# Fitting a Minibinder to an O-Acetyltransferase

The binder covers a mostly helical patch of an O-acetyltransferase, where aliphatic side chains and a tryptophan lie beside several arginines. It is a 76-residue minibinder that meets this surface with its first and third helices. All structures and binding outcomes here are computed, not measured.

Target sequence: MTDDSSGSGSGSESESESRSRHDRITHHRTAGPRNSLAYWTDAKHPLRIAINYVVVWLVRISPSLRLKRWLMRRIGVTVGDDVSWGLEATPDVFWPELITLEDHAIVGYDATLLCHEFLQDEYRTGEVVVGERAMIGAGAIVLPGVEIGAEARVAANSLVTRDVEPGTTVAGVPARPMGGDGRDTATDDGDAGTADAGNDENEDDTR

Starting binder: DKLEKLIIQLIDLFIKMDLYAELEEDADDDDEDDEELKAAVKKDVKESFSKIRKENYNPNNPALNLLFAVFRYLMQ

Predicted structure:
């Protein structure tokens, strides 16, 4: 009786979910001996980039949320209703048309949304989506290909390298979900309460 | 003096562009009166820009000429 151990074993390995950012990245090989930034005029027409640069400068400095939405739309950003664009926040200069800001999104002071990377032998482009009512904290940097879920919150000064699940808060460099572990491991430490006692500057009693 | 006049003219132009941006967001595209108002404001912006450009164009000032190209692009 011959066993039927067929050799139909699959050679495919499971892939990491973190690669979803890579699924939205387009690779553009450059043919010259220099790094890809040296050939930036082949990637996008220089006049368009100059116009984008000046418009982005206006978008960074204007206090008018309404004018900034209009300006961003004029250079190709998809901007939903009632989006708030913070002072000094910067959309991608080369490919602003790869940015989508859904209704009521807030992009905080000095945040940066990147839709490209110039590398040695190629440049890459990727879409950035800021979901409805999502908040991008001050000084945060969002990498190409990232989707920020609806109502998500990106803490100040975070580097967002992966998609952010709707309704979650992420922080850090690289950004990671906050408060995801509800375990009591900190409870025993908190029971000590020593932080307040140790932080007691009424140590003015120096005995 | 001439620089001060140009700055004031540019500020005035930005104010008119902000009004146009307001109409782009708030006007009802199906309302014929709103579309007529929007077109009139757009024309006023373009005329203001054209006057500034005619009075200040200098082929030897590339920064100013880039600024004019940007405004032309924005209002096309």
């Amino acid at each position: 009786m011959t066993d039927d151990s067929s050799g139909s074993g699959s050679g495919s390995e499971s892939e990491s979910e973190s690669r979803s950012r890579h699924d939205r990245i387009t690779h553009h090989r450059t043919a010259g001996p220099r790094n890809s930034l040296a050939y930036w005029t082949d990637a996008k027409h220089p006049l368009r980039i100059a116009i984008n640069y000046v418009v982005v400068w206006l978008v960074r400095i204007s206090p008018s949320l309404r004018l900034k939405r209009w300006l961003m739309r004029r250079i190709g950003v998809t901007v939903g209703d009632d989006v708030s664009w913070g002072l000094e926040a910067t959309p991608d200069v080369f490919w602003p048309e790869l940015i989508t800001l859904e209704d009521h999104a807030i992009v905080g002071y000095d945040a940066t949304l990147l839709c490209h990377e110039f590398l040695q032998d190629e440049y890459r482009t990727g879409e950035v989506v800021v979901g409805e009512r999502a908040m991008i904290g001050a000084g945060a940097i969002v990498l190409p290909g990232v989707e920020i879920g609806a109502e998500a919150r990106v803490a100040a000064n975070s580097l967002v390298t992966r998609d952010v699940e709707p309704g979650t808060t992420v922080a850090g460099v690289p950004a990671r979900p906050m408060g995801g572990d509800g375990r009591d491991t900190a409870t025993d430490d908190g029971d000590a309460g020593t932080a307040d006692a140790g932080n007691d500057e009424n140590e003015d009693d120096t005995r | 003096d001439k620089l001060e006049k140009l700055i004031i003219q540019l500020i005035d132009l930005f104010i008119k562009m902000d009004l146009y941006a307001e109409l782009e967001e708030d006007a009802d595209d199906d309302d014929e009166d709103d579309e007529e108002l929007k077109a009139a404001v757009k024309k006023d912006v373009k005329e203001s820009f054209s006057k500034i450009r005619k009075e200040n164009y200098n082929p030897n000032n590339p920064a100013l000429n880039l600024l004019f190209a940007v405004f032309r692009y924005l209002m096309q």

Each variant is made from, and compared with, the parent: the best design so far. Changes are always in the binder.

## Variant 1

Problem: What happens when Met17 goes to Gln and Glu25 to Leu, both in helix 1?

Solution: The modelled interface deteriorates sharply, and no reliable binding arrangement emerges. In the parent, Met17 rests against target Trp70, while Glu25 forms salt bridges with target Arg69 and Arg73. Glutamine is more polar than methionine and leucine is uncharged, so either change could be responsible.

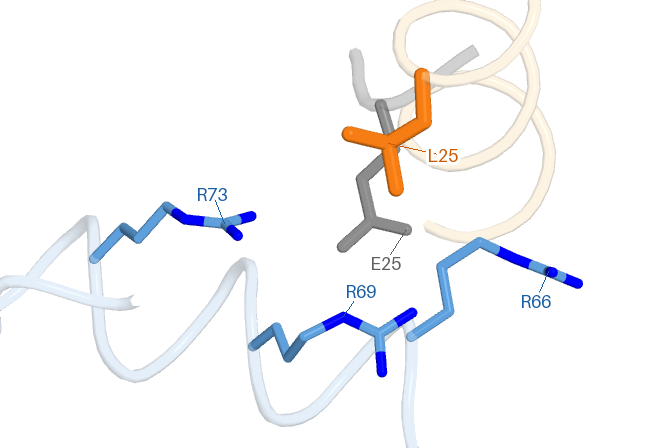
Glu25 to Leu, overlaid on the parent's pose near target Arg66, Arg69 and Arg73, with the old side chain gray, the new one orange and target residues blue. These views use one predicted model apiece and draw its polar contacts as dashes; only those that persist from model to model count as bonds in the text.

## Variant 2

Problem: What follows from Asp18 to Trp in helix 1, with Leu74 to Met in helix 3?

Solution: The modelled interface holds about level, so the parent stays. Position 18 trades a hydrogen bond to target Ser64 for packing against Ser64 and Leu67. Met74 still reaches the target's Val55, Trp70 and Arg74, but loses Leu71 and a backbone hydrogen bond to Arg74. Gains and losses may cancel.

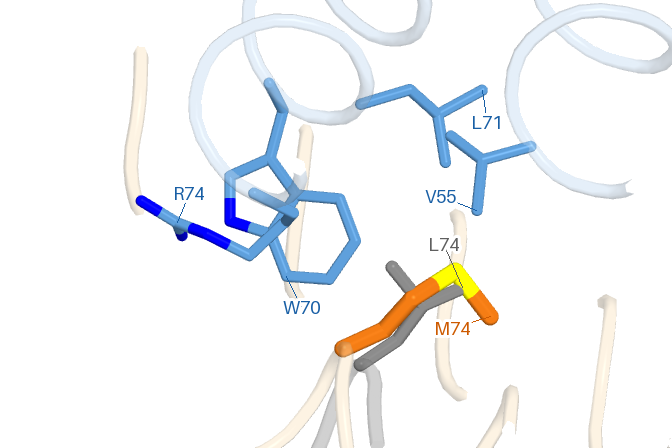
Leu74 to Met, beside target Val55, Trp70, Leu71 and Arg74.

## Variant 3

Problem: How does Ala21 to Asn, in helix 1, fare?

Solution: This single change makes the modelled interface deteriorate severely, leaving no dependable pose. Ala21 nestles against target Leu67 and Trp70, where a larger, polar amide probably finds neither room nor hydrogen-bond partners.

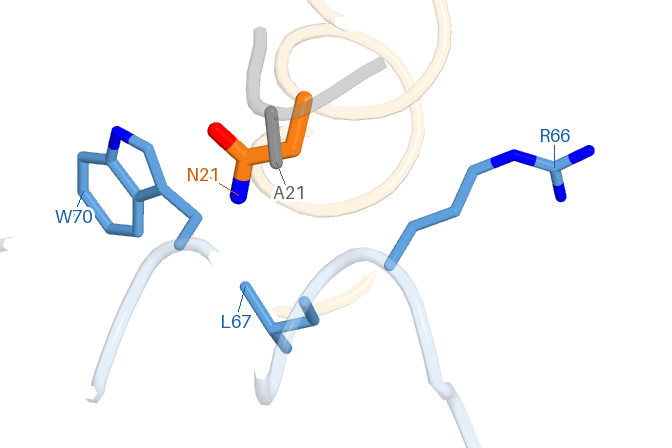
Ala21 to Asn, near target Arg66, Leu67 and Trp70.

## Variant 4

Problem: What comes of combining Asp18 to Met, Glu22 to Val and Val70 to Phe?

Solution: A large deterioration follows, and the modelled binder has no trustworthy placement. The changes remove the carboxylates that hydrogen-bond to target Ser64 and pair with target Arg66. They also put a bulky ring where helix 3 meets target Ile51 and Val54. Lost charge pairing and crowding are both plausible causes.

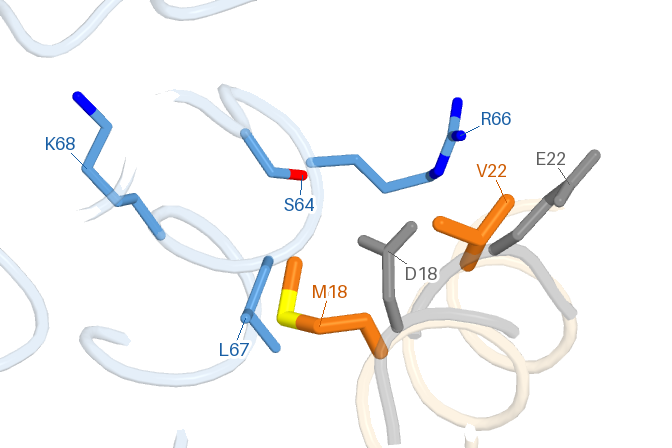
Asp18 to Met and Glu22 to Val, overlaid on the parent's pose near target Ser64, Arg66, Leu67 and Lys68.

## Variant 5

Problem: What is the effect of Glu25 to Asp together with Leu74 to Tyr?

Solution: The modelled interface deteriorates greatly, with no convincing pose. Aspartate keeps the charge but may fall short of target Arg69 and Arg73. Tyrosine may be too big for the space leucine fills among target Val55, Trp70, Leu71 and Arg74.

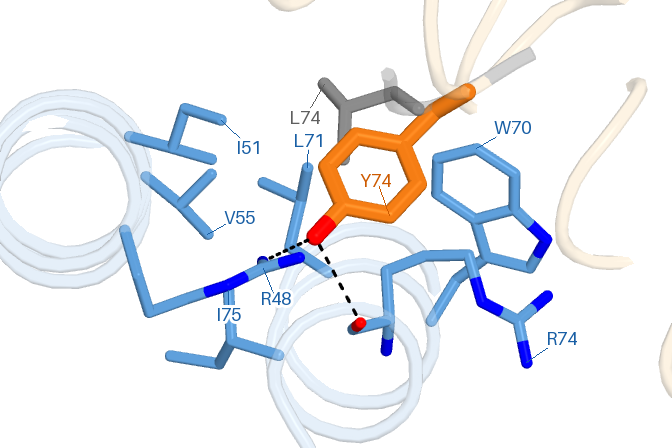
Leu74 to Tyr, amid target Arg48, Ile51, Val55, Trp70, Leu71, Arg74 and Ile75.

## Variant 6

Problem: What does Asp26 to Glu do in helix 1?

Solution: The modelled interface is essentially unchanged, and the parent stays. The charge is preserved, and neither side chain engages the target consistently.

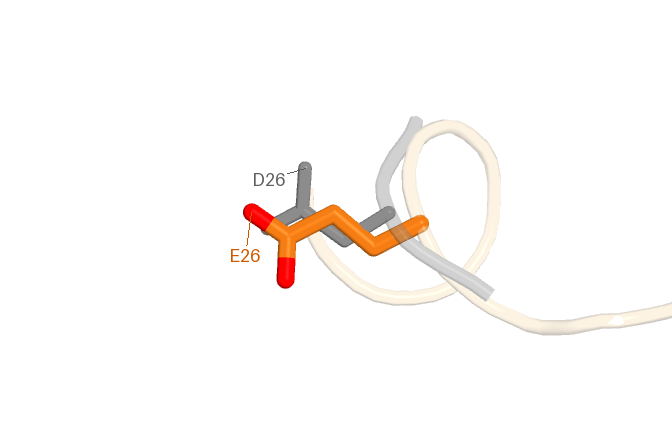
Asp26 to Glu, with no target residue near enough to draw.

## Variant 7

Problem: How do Phe14 to Leu in helix 1 and Tyr73 to Phe in helix 3 perform together?

Solution: The modelled interface improves, and this variant becomes the parent. Position 14 gives up packing against target Leu58 and only grazes target Leu67. Phe73 keeps its contact with target Ile51 and a backbone hydrogen bond to target Arg74, while the bond tyrosine made to that arginine's backbone disappears. Dropping a hydroxyl may suit these hydrophobic surroundings, but the contacts do not explain the gain.

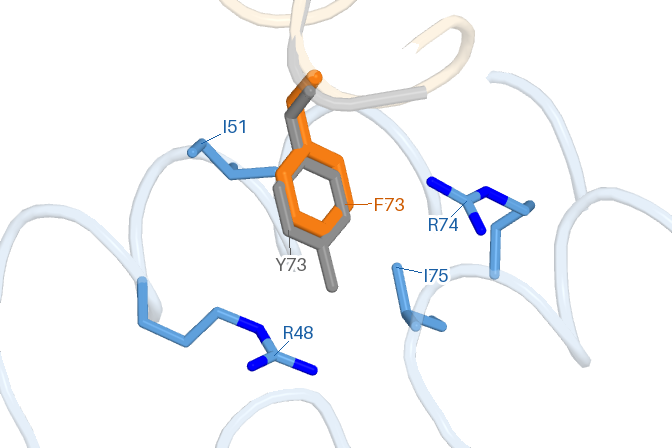
Tyr73 to Phe, beside target Arg48, Ile51, Arg74 and Ile75.

## Variant 8

Problem: What results from Phe73 to Tyr along with Leu74 to Phe?

Solution: The modelled interface deteriorates steeply, and no credible pose remains. Tyr73 was compatible with a pose in the starting design, so suspicion falls on Phe74. Its ring may crowd target Trp70, Leu71 and Arg74, which leucine fits against.

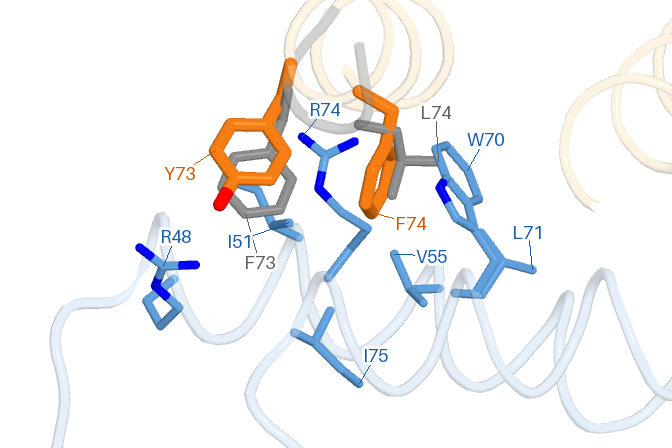
Leu74 to Phe and Phe73 to Tyr, among target Arg48, Ile51, Val55, Trp70, Leu71, Arg74 and Ile75.

## Variant 9

Problem: Where does Val70 to Ala, in helix 3, lead?

Solution: It improves the modelled interface and is carried forward. Alanine keeps contact with target Val54 and loses Ile51, while binder Leu66 gains target Ala50 and binder Phe73 gains target Arg48. A smaller side chain, also more favorable in a helix, may let helix 3 settle more snugly.

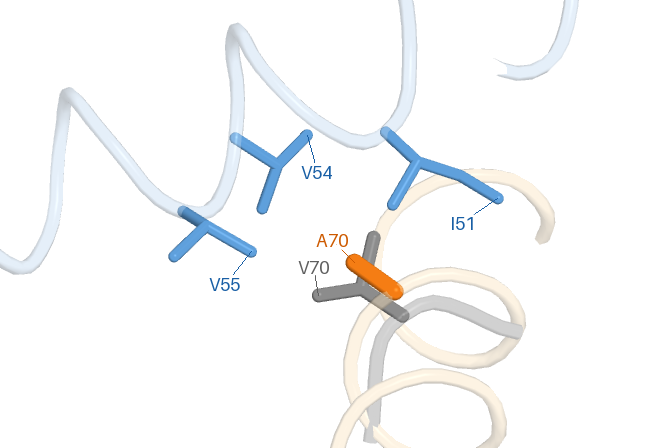
Val70 to Ala, facing target Ile51, Val54 and Val55.

## Variant 10

Problem: What happens with Lys42 to Phe in helix 2 and Met75 to Leu in helix 3?

Solution: The modelled interface improves, and both changes join the parent. Lys42 had no lasting target contact, whereas Phe42 brushes target Trp70, as position 75 does before and after. A more hydrophobic rim around the tryptophan may help, though such light contacts are weak evidence.

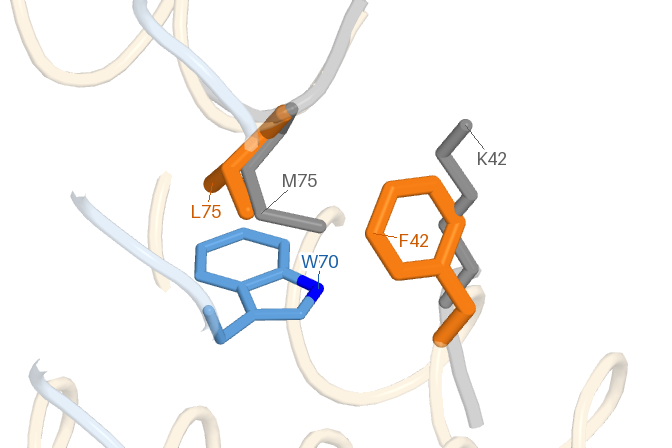
Met75 to Leu and Lys42 to Phe, near target Trp70.

## Variant 11

Problem: What is the outcome of Leu14 to Ile, Phe42 to Met and Leu67 to Tyr?

Solution: The modelled interface deteriorates substantially. Ile14 still grazes target Leu67, Met42 loses touch with target Trp70, and Tyr67 presses against target Val54, which leucine only skimmed. Target Arg66 exchanges its bonds with binder Asp18 for salt bridges with binder Glu25 and Asp26. This suggests a shifted binder, possibly nudged by the tyrosine.

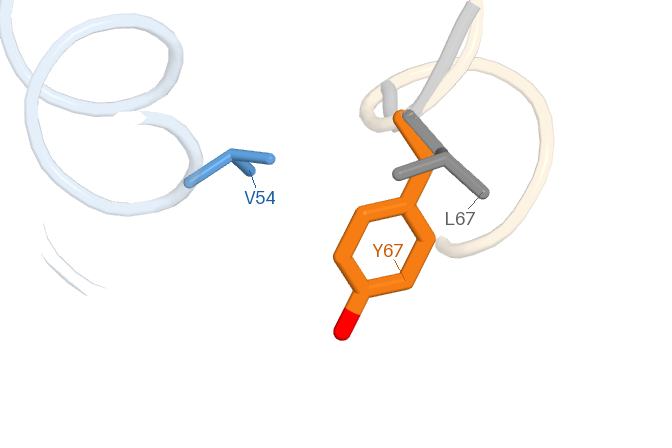
Leu67 to Tyr, next to target Val54.

## Variant 12

Problem: How does the design respond to Glu22 to Tyr, Leu67 to Tyr and Phe73 to Glu?

Solution: The deterioration in the modelled interface is large. Tyr22 lies against target Arg66 without the former salt bridge. Glu73 retains target Ile51 but loses Arg48 and Ile75, and brings charge to a hydrophobic spot. Tyr67 spreads over target Ala50, Tyr53 and Val54, while binder Met17 and Glu24 let go of target Trp70. The added packing apparently cannot offset the losses.

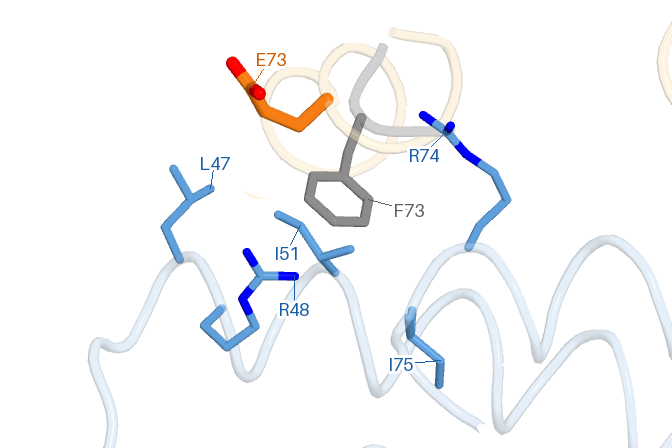
Phe73 to Glu, near target Leu47, Arg48, Ile51, Arg74 and Ile75.

## Variant 13

Problem: What do Phe42 to His and Leu74 to Ala produce?

Solution: The modelled interface deteriorates. His42 no longer reaches target Trp70. Ala74 still touches the target's Trp70 and Arg74, but loses Val55, Leu71 and the backbone hydrogen bond. An underfilled pocket is a likely cause, though the histidine may contribute.

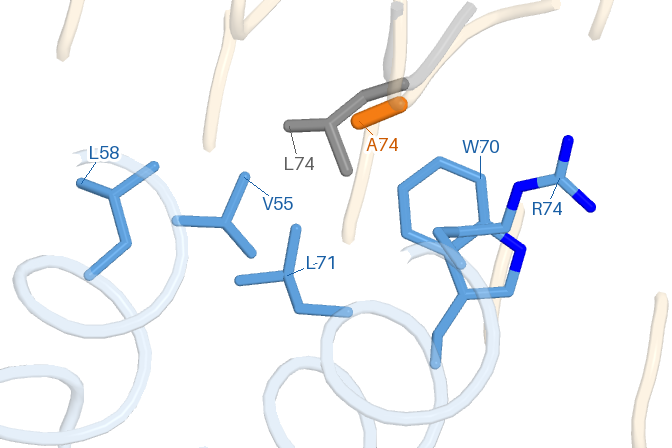
Leu74 to Ala, among target Val55, Leu58, Trp70, Leu71 and Arg74.

## Variant 14

Problem: What follows from Asp1 to Gly at the N-terminus, Leu37 to Lys in helix 2 and Leu67 to Ile in helix 3?

Solution: The modelled interface improves, making this the new parent. None of the new residues touches the target steadily, and position 67 loses its faint contact with target Val54. Binder Leu14 now rests against target Leu58, so the benefit may be indirect, and no single change can be credited.

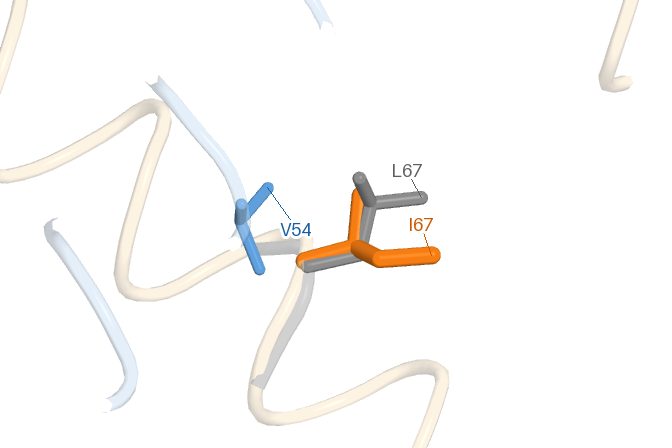
Leu67 to Ile, near target Val54.

## Variant 15

Problem: What effect does Lys5 to Arg have in helix 1?

Solution: Little changes in the modelled interface, and the parent is kept. Both side chains are positive, and neither makes a persistent target contact.

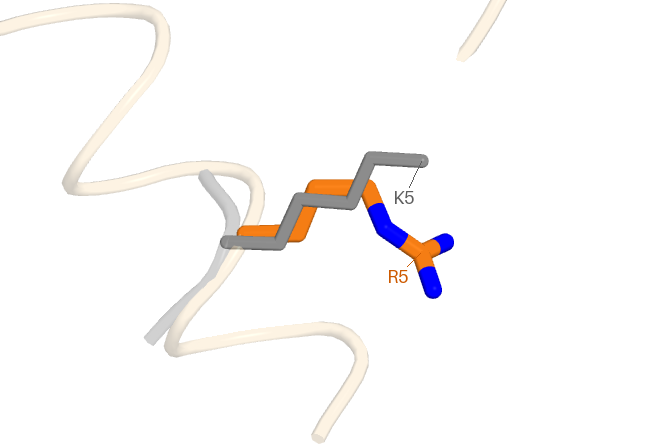
Lys5 to Arg, with no target residue close enough to show.

## Variant 16

Problem: How does Val45 to Ala, in helix 2, turn out?

Solution: The modelled interface stays about the same, so the change is not adopted. Neither residue has a regular partner on the target, which probably makes the trimming harmless.

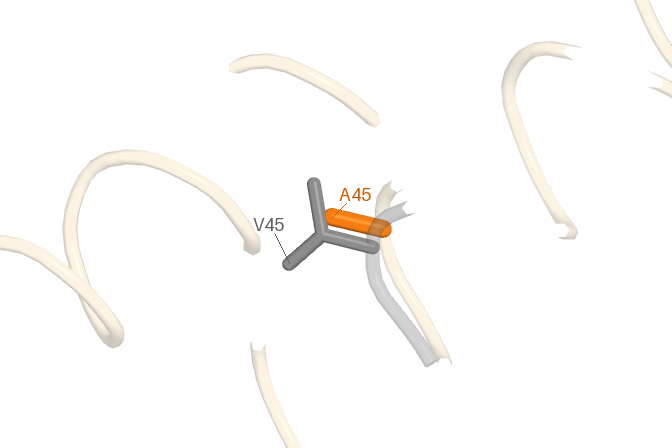
Val45 to Ala, with no target residue within drawing range.

## The resulting design

Variant 14 is the best overall, and it includes the changes from variants 7, 9 and 10. Its interface is predicted with confidence and is far better than the starting one.

Final binder: GKLEKLIIQLIDLLIKMDLYAELEEDADDDDEDDEEKKAAVFKDVKESFSKIRKENYNPNNPALNLIFAAFRFLLQ

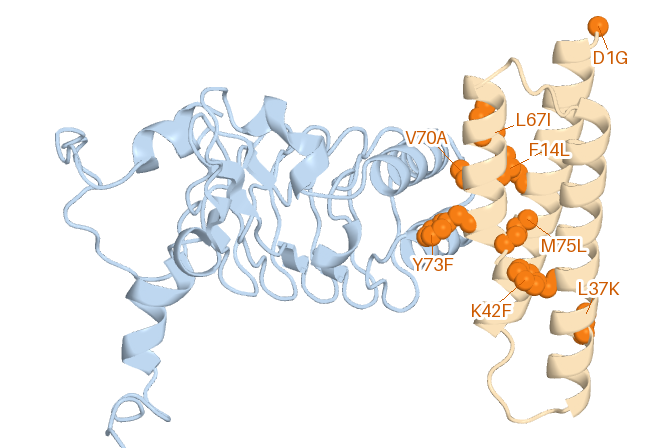
The final complex, with the target pale blue, the binder pale orange and side chains that differ from the start as orange spheres.

## What this target wants

Along helix 1, the predictions favor acidic side chains facing the target's arginines: Asp18 and Glu22 at Arg66, and Glu25 at Arg69 and Arg73. Position 18 appears adaptable, having accepted tryptophan alongside another change. Binder Met17, Tyr20 and a small Ala21 cover target Trp70, to which binder Glu24 hydrogen-bonds, and binder Leu14 meets target Leu58.

Along helix 3, they favor hydrophobic residues of matched size. Binder Leu66 and a small Ala70 sit against target Val54, and binder Phe73 lies across target Arg48, Ile51 and Ile75. Position 74 suits a medium aliphatic side chain such as leucine, filling the space among target Val55, Trp70, Leu71 and Arg74.

The clearest thing to avoid is asparagine at binder position 21. The predictions also disfavor removing the acid at 22, removing or shortening it at 25, aromatic rings at 67, 70 or 74, alanine at 74 and glutamate at 73. Those warnings are less certain, because each of these changes was tested only in combination with others.